The target is an acyl-CoA thioesterase from Bacillaceae.

Target sequence: MGKSSIRGNEYQTKVNFGDCDPAGIVFYPNFYRWMDQSTHHYFTALGHPTSHLVMKEKIGMPIVEAKCQFHSPLLFDDIVTIHSTIIEMKNKVFTINHDFYKDGKKVAGGYEVRVWCDMSSENMKAVTIPNDIRNAINHTESLV

Starting binder: EIRFEFDFDADDGDLPPEDADDAFEYLVQYPPPPFPFGPNYIGKELLVRFSFDEEDGLLRKRRLVITIRDV

Folding the sequences together gives this model.
Amino acid sequence: MGKSSIRGNEYQTKVNFGDCDPAGIVFYPNFYRWMDQSTHHYFTALGHPTSHLVMKEKIGMPIVEAKCQFHSPLLFDDIVTIHSTIIEMKNKVFTINHDFYKDGKKVAGGYEVRVWCDMSSENMKAVTIPNDIRNAINHTESLV
Amino acid sequence: EIRFEFDFDADDGDLPPEDADDAFEYLVQYPPPPFPFGPNYIGKELLVRFSFDEEDGLLRKRRLVITIRDV
């Protein structure tokens, strides 16, 4: 009996003064910036850095949809750990989930839906996610 | 639920930014009320969605939709 598992990735960042609004908590759009950064770190951990995808292969991953639920505030100097894993793979589209932690407690959670795009011309074209990318994301263990 | 919609019009020569990979930039440009400052977003869910027109396999970003609701 075979068993598939998808690797997660952790990305850690510290809340800077400039990430906060005048009320002293993180300005909410920064969660989306951190989700984007965590997605980049995820692909680096796979061995397929987004810098190589963009600069050498002319592949982009534009966002179709991003959602975040905000449970607790983050403050200046807080350490934030983001757990990211791909939760859905379609032919040209994938969904990556991000859970935000402070001191082991989930403070926010969300996802990004992104399209695999050829950016080699003036206009974007959605293209099939290559098999080497799919195989890197899908780690398979066989059990009997 | 609160919904905001913003249309991009490529024919004006005011094209959407190619950095659509980062919702942050759009959220700082189009902050929906009542979220200007402070803890008002705690207990909320915020969805950012881009819709695209597709023609001959080419994608053009046409609309930004922001939806806010209690969770």

All structures and effects on binding described here were computed, and none was measured in an experiment.

## Variant 1

The first mutations were D to Q at position 22 and V to E at position 48. Binder D22 sat near the like charge of target D36, and V48 made a backbone hydrogen bond with target A66.

The variant ranked far lower than the starting design. Q22 had no steady contact, while E48 kept the backbone bond and lay against target Y32. Confining a carboxylate beside an aromatic ring may have been costly, though the mutations were not tested separately.

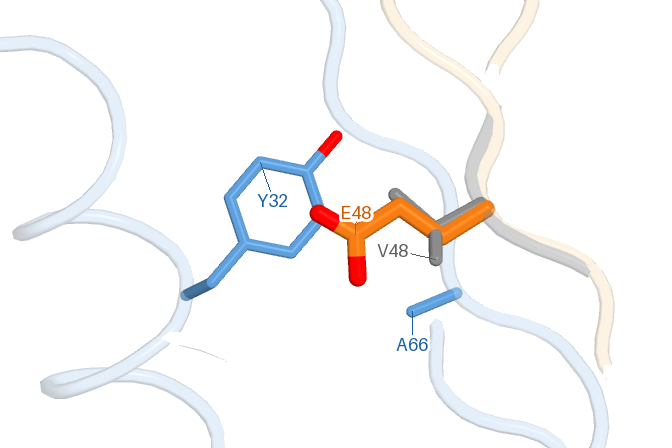
V to E at position 48 near target Y32 and A66, with the old side chain gray, the new one orange and target residues blue. Each close-up shows one of several predicted models, with close polar atoms joined by dashes; the description keeps to bonds found in a majority of the models.

## Variant 2

Next came L to I at position 46. This leucine, on the binder's second strand, touched target Y28 and Y32 and hydrogen bonded through its backbone to Y32 and C68.

It ranked higher and became the current lead. I46 kept both bonds and now nestled against target Y28 and F70. The first helix also resettled, bringing binder A20 onto target Y32 and binder D21 onto target P29. Isoleucine's beta branch suits a strand and probably fitted this aromatic patch better.

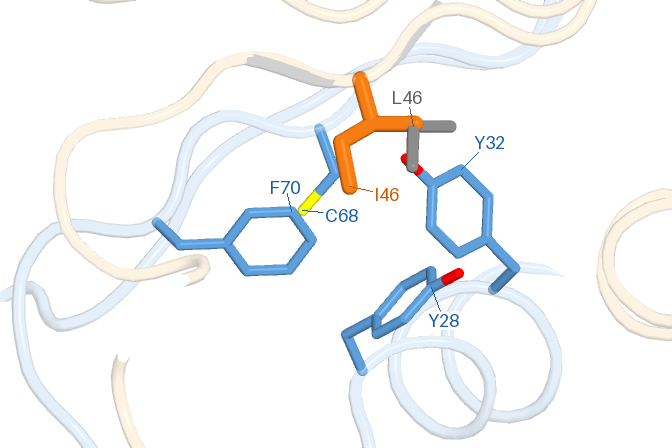
L to I at position 46, with target Y28, Y32, C68 and F70.

## Variant 3

The mutation was P to L at position 39, a loop residue that only grazed target I25.

This ranked lower than the current lead. L39 found no lasting partner, and the helix lost its new contacts at positions 20 and 21. The proline may matter mainly by stiffening the loop.

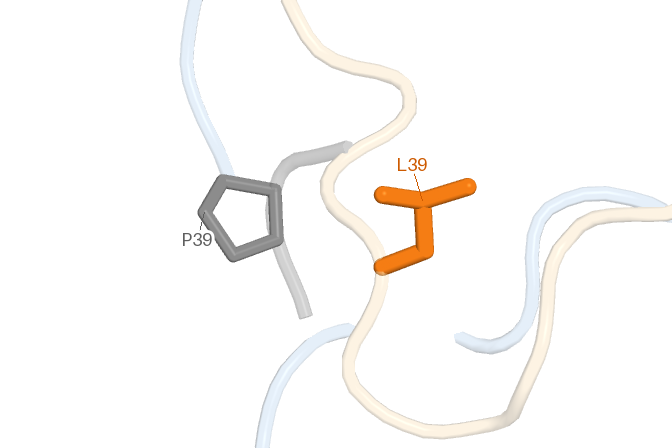
P to L at position 39, with the old binder laid onto the new pose.

## Variant 4

F to M at position 24 was paired with V to K at position 48. The helix residue F24 lay across target Y28, P29 and Y32, and V48 paired with the backbone of target A66.

The pair ranked far lower. M24 reached only P29, and K48 lay against Y32, as the glutamate had. Both charges had now fared badly at position 48, which suggests a nonpolar site, although the thinner packing at 24 could also have contributed.

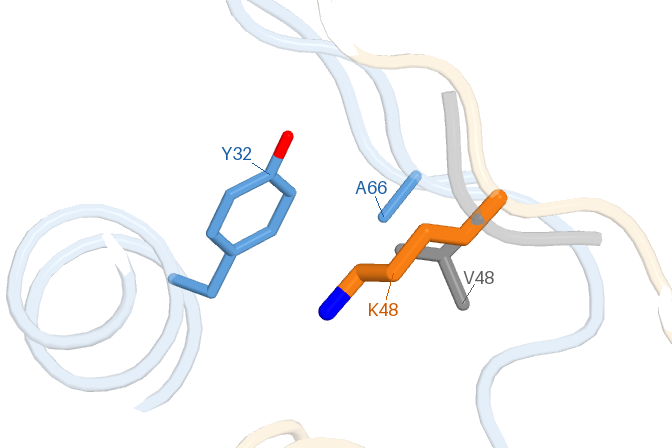
V to K at position 48, beside target Y32 and A66.

## Variant 5

This variant combined K to F at position 44 with L to A at position 59. K44 bonded to target F70 backbone to backbone. L59, on the third strand, did likewise with target M124 and also touched A126.

It ranked lower. The pose shifted, and F44 kept its backbone bond without adding any packing, while A59 lost steady contact altogether. A sizeable side chain at 59 may help hold that strand against the target.

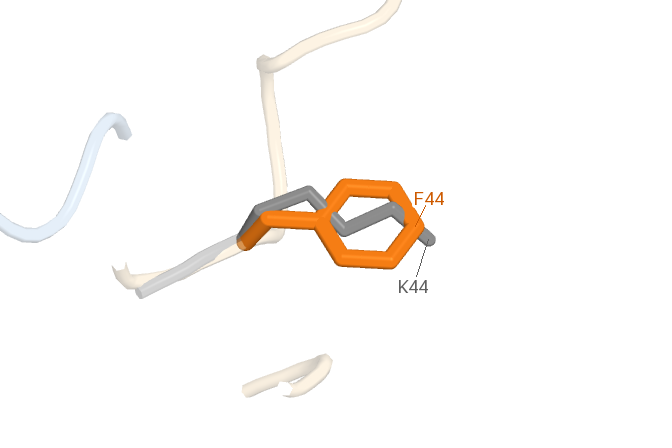
K to F at position 44 of the binder.

## Variant 6

The mutations were L to I at position 27 and I to V at position 42. In the helix, L27 just brushed target Y28, while the loop residue I42 rested on target H71, S72 and P73.

The result ranked lower. Yet I27 now touched Y28, P29 and Y32, and V42 kept the same partners, so these contacts do not explain the drop. The helix did lose contacts at positions 20 and 21.

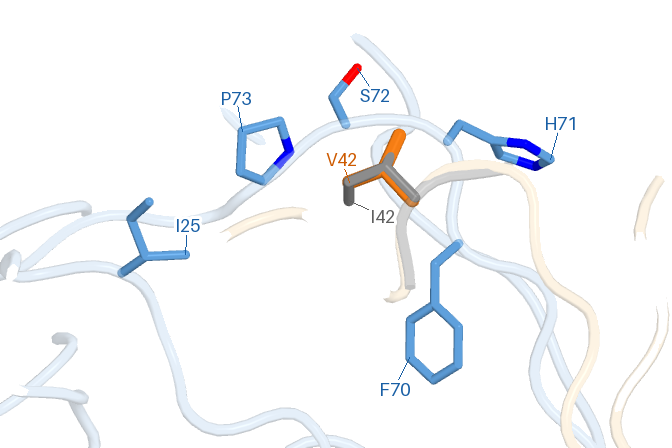
I to V at position 42, among target I25, F70, H71, S72 and P73.

## Variant 7

I to K at position 46 came with R to M at position 49. I46 sat against target Y28 and F70, and R49 formed a salt bridge with target E65.

This ranked far lower, and no reliable binding pose was predicted. Placing a charged lysine in the aromatic patch is a plausible cause, but the salt bridge was removed at the same time.

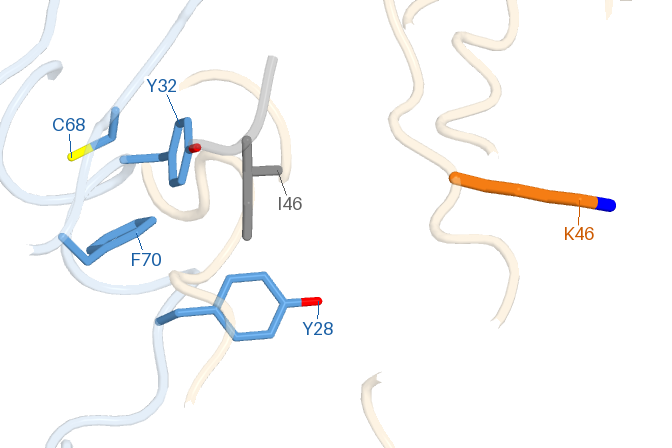
I to K at position 46, laid onto the earlier design's pose, with target Y28, Y32, C68 and F70.

## Variant 8

Here the changes were R to H at position 49 and G to Q at position 57. R49 paired with the charge of target E65, and the loop residue G57 skimmed target M124, K125 and A126.

The variant ranked lower. H49 made a hydrogen bond to E65 in place of the salt bridge, and Q57 remained marginal. Histidine may fit poorly here, or the loop may need glycine's flexibility.

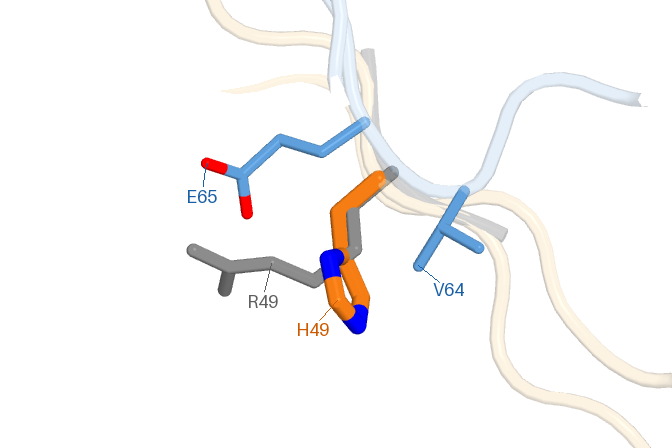
R to H at position 49, with target V64 and E65.

## Variant 9

D to A at position 21 was combined with F to D at position 35. Binder D21 lay against target P29, Y32 and R33, and the loop residue F35 against target Y28.

Together they ranked lower. A21 only grazed target D36, D35 made no steady contact, and binder G38 lost its backbone hydrogen bond to target D21. Giving up aromatic packing on Y28 may have loosened the loop.

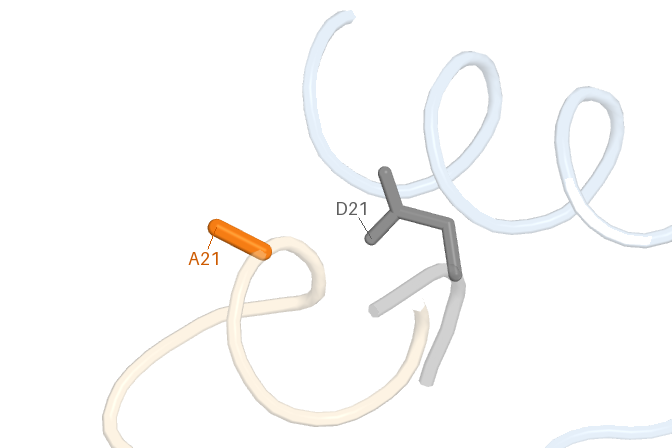
D to A at position 21, with the old binder laid onto the new pose.

## Variant 10

The next pair was Y to K at position 41 and E to S at position 45. Y41 was surrounded by target I25, Y28, F31 and F70 and hydrogen bonded to the backbone of V26. E45 made a salt bridge with target K67 and a hydrogen bond to Q69.

This also ranked lower. K41 kept the bond to V26 but no longer packed against I25 or F31, and S45 merely touched Q69. Either the poorer filling of a hydrophobic pocket or the lost polar pairing could account for it.

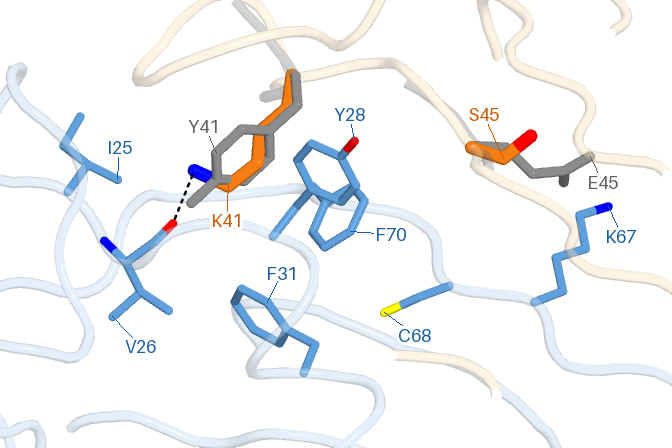
Y to K at position 41 and E to S at position 45, with target I25, V26, Y28, F31, K67, C68 and F70.

## Variant 11

V to A at position 48 accompanied L to N at position 58. V48 made its backbone bond with target A66, and L58 touched target N123.

The combination ranked lower. Both contacts survived, though the helix again lost contacts at positions 20 and 21. Alanine favors strands less than valine does, which may have weakened the pairing with the target.

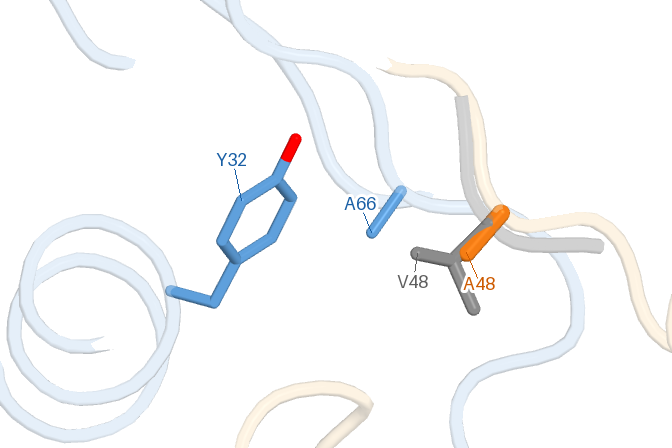
V to A at position 48, near target Y32 and A66.

## Variant 12

The single mutation was G to L at position 38, where the loop backbone hydrogen bonded to target D21.

It ranked far lower. The pose moved, the bond disappeared, and L38 settled against target Y28. Glycine probably permits a backbone shape or a close approach that leucine cannot.

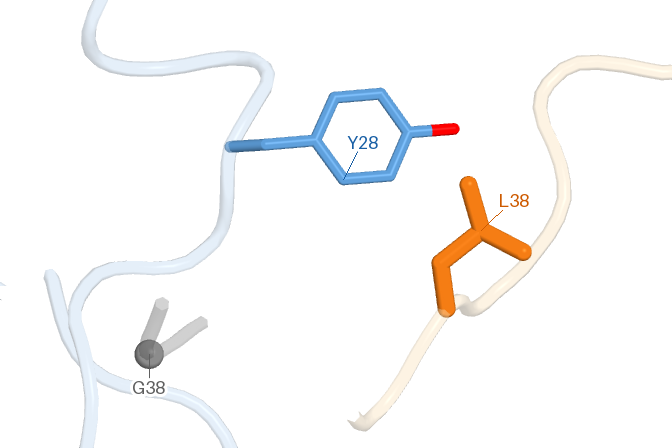
G to L at position 38 with target Y28, the old binder laid onto the new pose.

## Variant 13

D to N at position 21 was tried with L to Y at position 59. Binder D21 touched target P29, Y32 and R33, while L59 bonded to the backbone of target M124 and touched A126.

The ranking was essentially unchanged. N21 kept the same neighbors, and Y59 preserved the backbone bond while reaching target V115. Position 21 apparently did not need its charge, and 59 accepted another large residue.

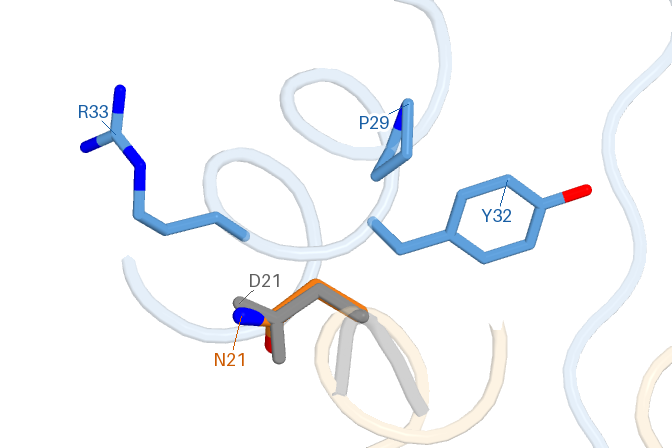
D to N at position 21, with target P29, Y32 and R33.

## Variant 14

This variant joined D to A at position 21 with L to N at position 58. The aspartate lay on target P29, Y32 and R33, and the leucine on target N123.

It ranked higher and replaced the current lead. A21 packed against Y32 and R33, N58 stayed on N123, and binder R49 added packing against target E65. Alanine favors a helix and asparagine suits a polar neighbor, so either could have helped. Each had appeared in a lower-ranking variant, which points to their earlier partners, the mutations at 35 and 48, as the likely liabilities.

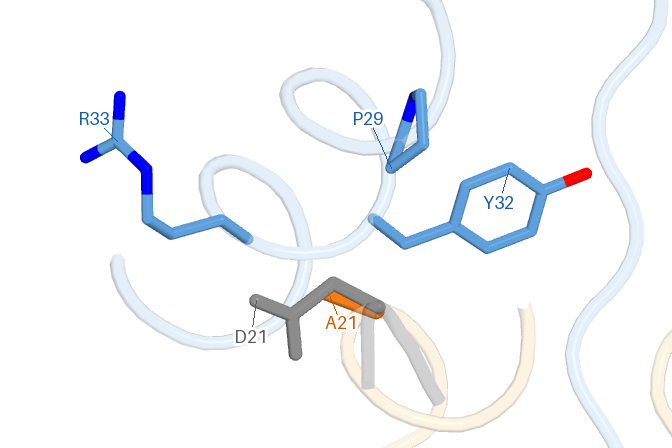
D to A at position 21, beside target P29, Y32 and R33.

## Variant 15

The mutations were A to P at position 10 and F to I at position 24. A10 sat in a loop with no steady target contact, and F24 covered target Y28, P29 and Y32.

This ranked higher, and both mutations were carried into the current lead. I24 retained all three partners, unlike the earlier methionine, and binder V28 and F37 gained contact with target F27. The compact isoleucine may have let the helix seat more closely, while P10 could have stiffened its own loop.

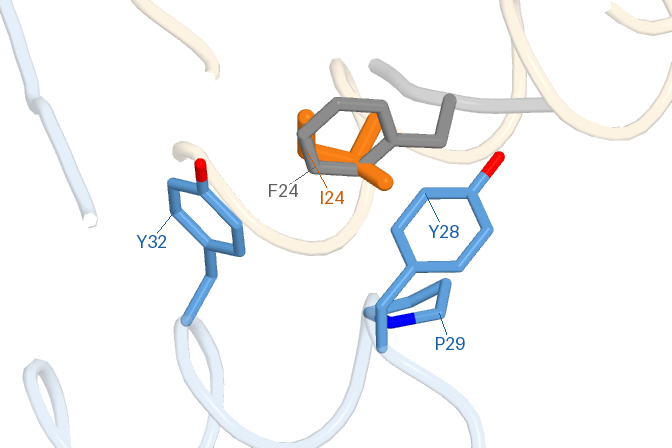
F to I at position 24, with target Y28, P29 and Y32.

## Variant 16

Q to T at position 29 was paired with L to T at position 47. Binder Q29 had no lasting target contact, and L47 lay between target E65 and K67.

The variant ranked about level with the current lead, which was retained. T29 stayed clear of the target, and T47 touched the same two residues. This charged face of the target's strand seems not to require a hydrophobic partner.

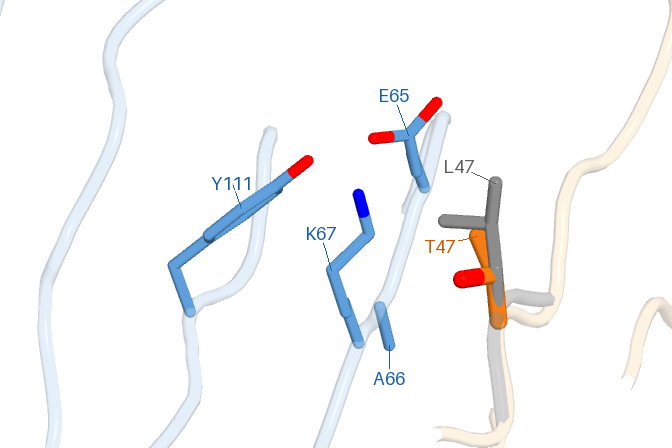
L to T at position 47, with target E65, A66, K67 and Y111.

## Variant 17

G to P at position 38 came with F to R at position 50. G38 hydrogen bonded to target D21, while F50 rested on target I63 and paired with the backbone of V64.

These ranked far lower. P38 lost target contact, and nearby binder F35 and F37 lost packing. R50 kept the V64 bond but traded packing on I63 for a hydrogen bond to its backbone. Proline has no amide hydrogen to donate, and the result fits a need for glycine at 38, though losing the phenylalanine may also have hurt.

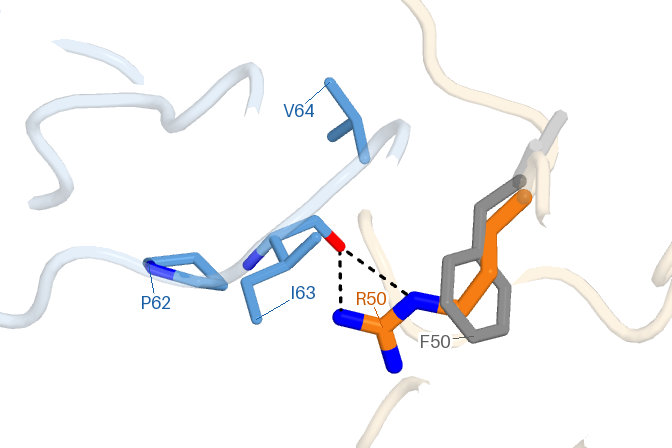
F to R at position 50, with target P62, I63 and V64.

## Variant 18

R to I at position 49 altered a residue that both packed against target E65 and formed a salt bridge with it.

The ranking scarcely moved, and the current lead stayed. I49 kept the packing without the charge. The salt bridge therefore looks dispensable, at least with a strand-favoring replacement, which casts more suspicion on the mutations at 46 and 57 in variants 7 and 8.

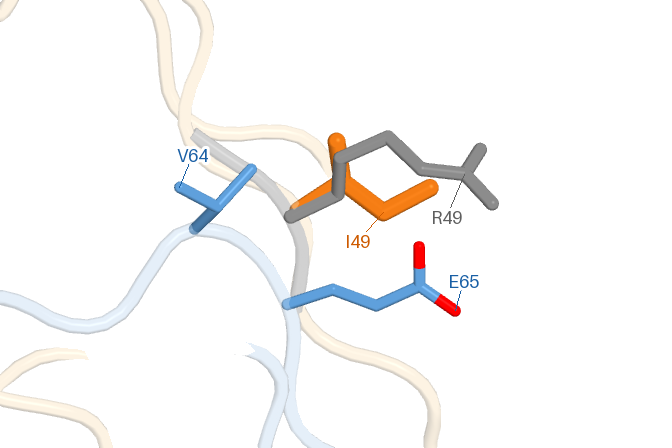
R to I at position 49, beside target V64 and E65.

## Variant 19

A to L at position 20 was combined with L to F at position 27. On the helix, A20 touched target Y32 and L27 touched target Y28.

The variant ranked far lower. L20 extended to target I63 and A66, and F27 stayed on Y28, but binder A21 lost contact with target Y32 and R33. The added bulk may have pried the helix away.

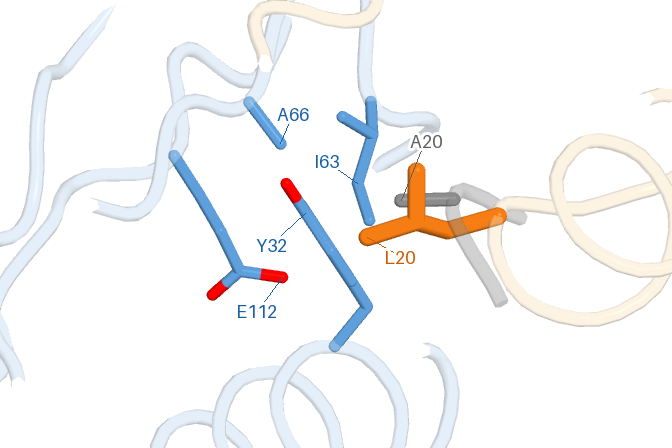
A to L at position 20, with target Y32, I63, A66 and E112.

## What the predictions favor

The best design was variant 15, which ranked far higher than the start and had a confidently predicted interface. It carried P10, A21, I24, I46 and N58.

Final binder: EIRFEFDFDPDDGDLPPEDAADAIEYLVQYPPPPFPFGPNYIGKEILVRFSFDEEDGNLRKRRLVITIRDV

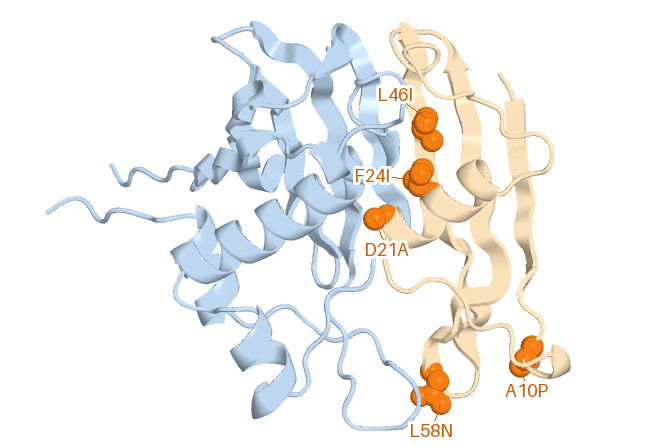
The final complex, with the target pale blue, the binder pale orange and side chains that differ from the start as orange spheres.

The predictions favor a binder whose strand, at positions 43 to 50, pairs with the target's backbone from V64 to F70. Isoleucine at 46, against target Y28 and F70, was the only gain traced to a single mutation. Valine at 48 and phenylalanine at 50 appear worth keeping, as does E45 opposite target K67, while 47 tolerated threonine and 49 isoleucine.

Over target Y28, P29 and Y32, the favored helix has alanines at 20 and 21, isoleucine at 24 and leucine at 27. The loop that follows did best with G38, P39 and aromatic residues at 35, 37 and 41. On the third strand, a large residue at 59 seems to support the backbone bond to target M124.

The predictions argue against replacing G38 or P39. With less certainty, because those mutations came in pairs, they also disfavor charges at 35, 41, 46, 48 and 50, and extra bulk where the helix meets the target.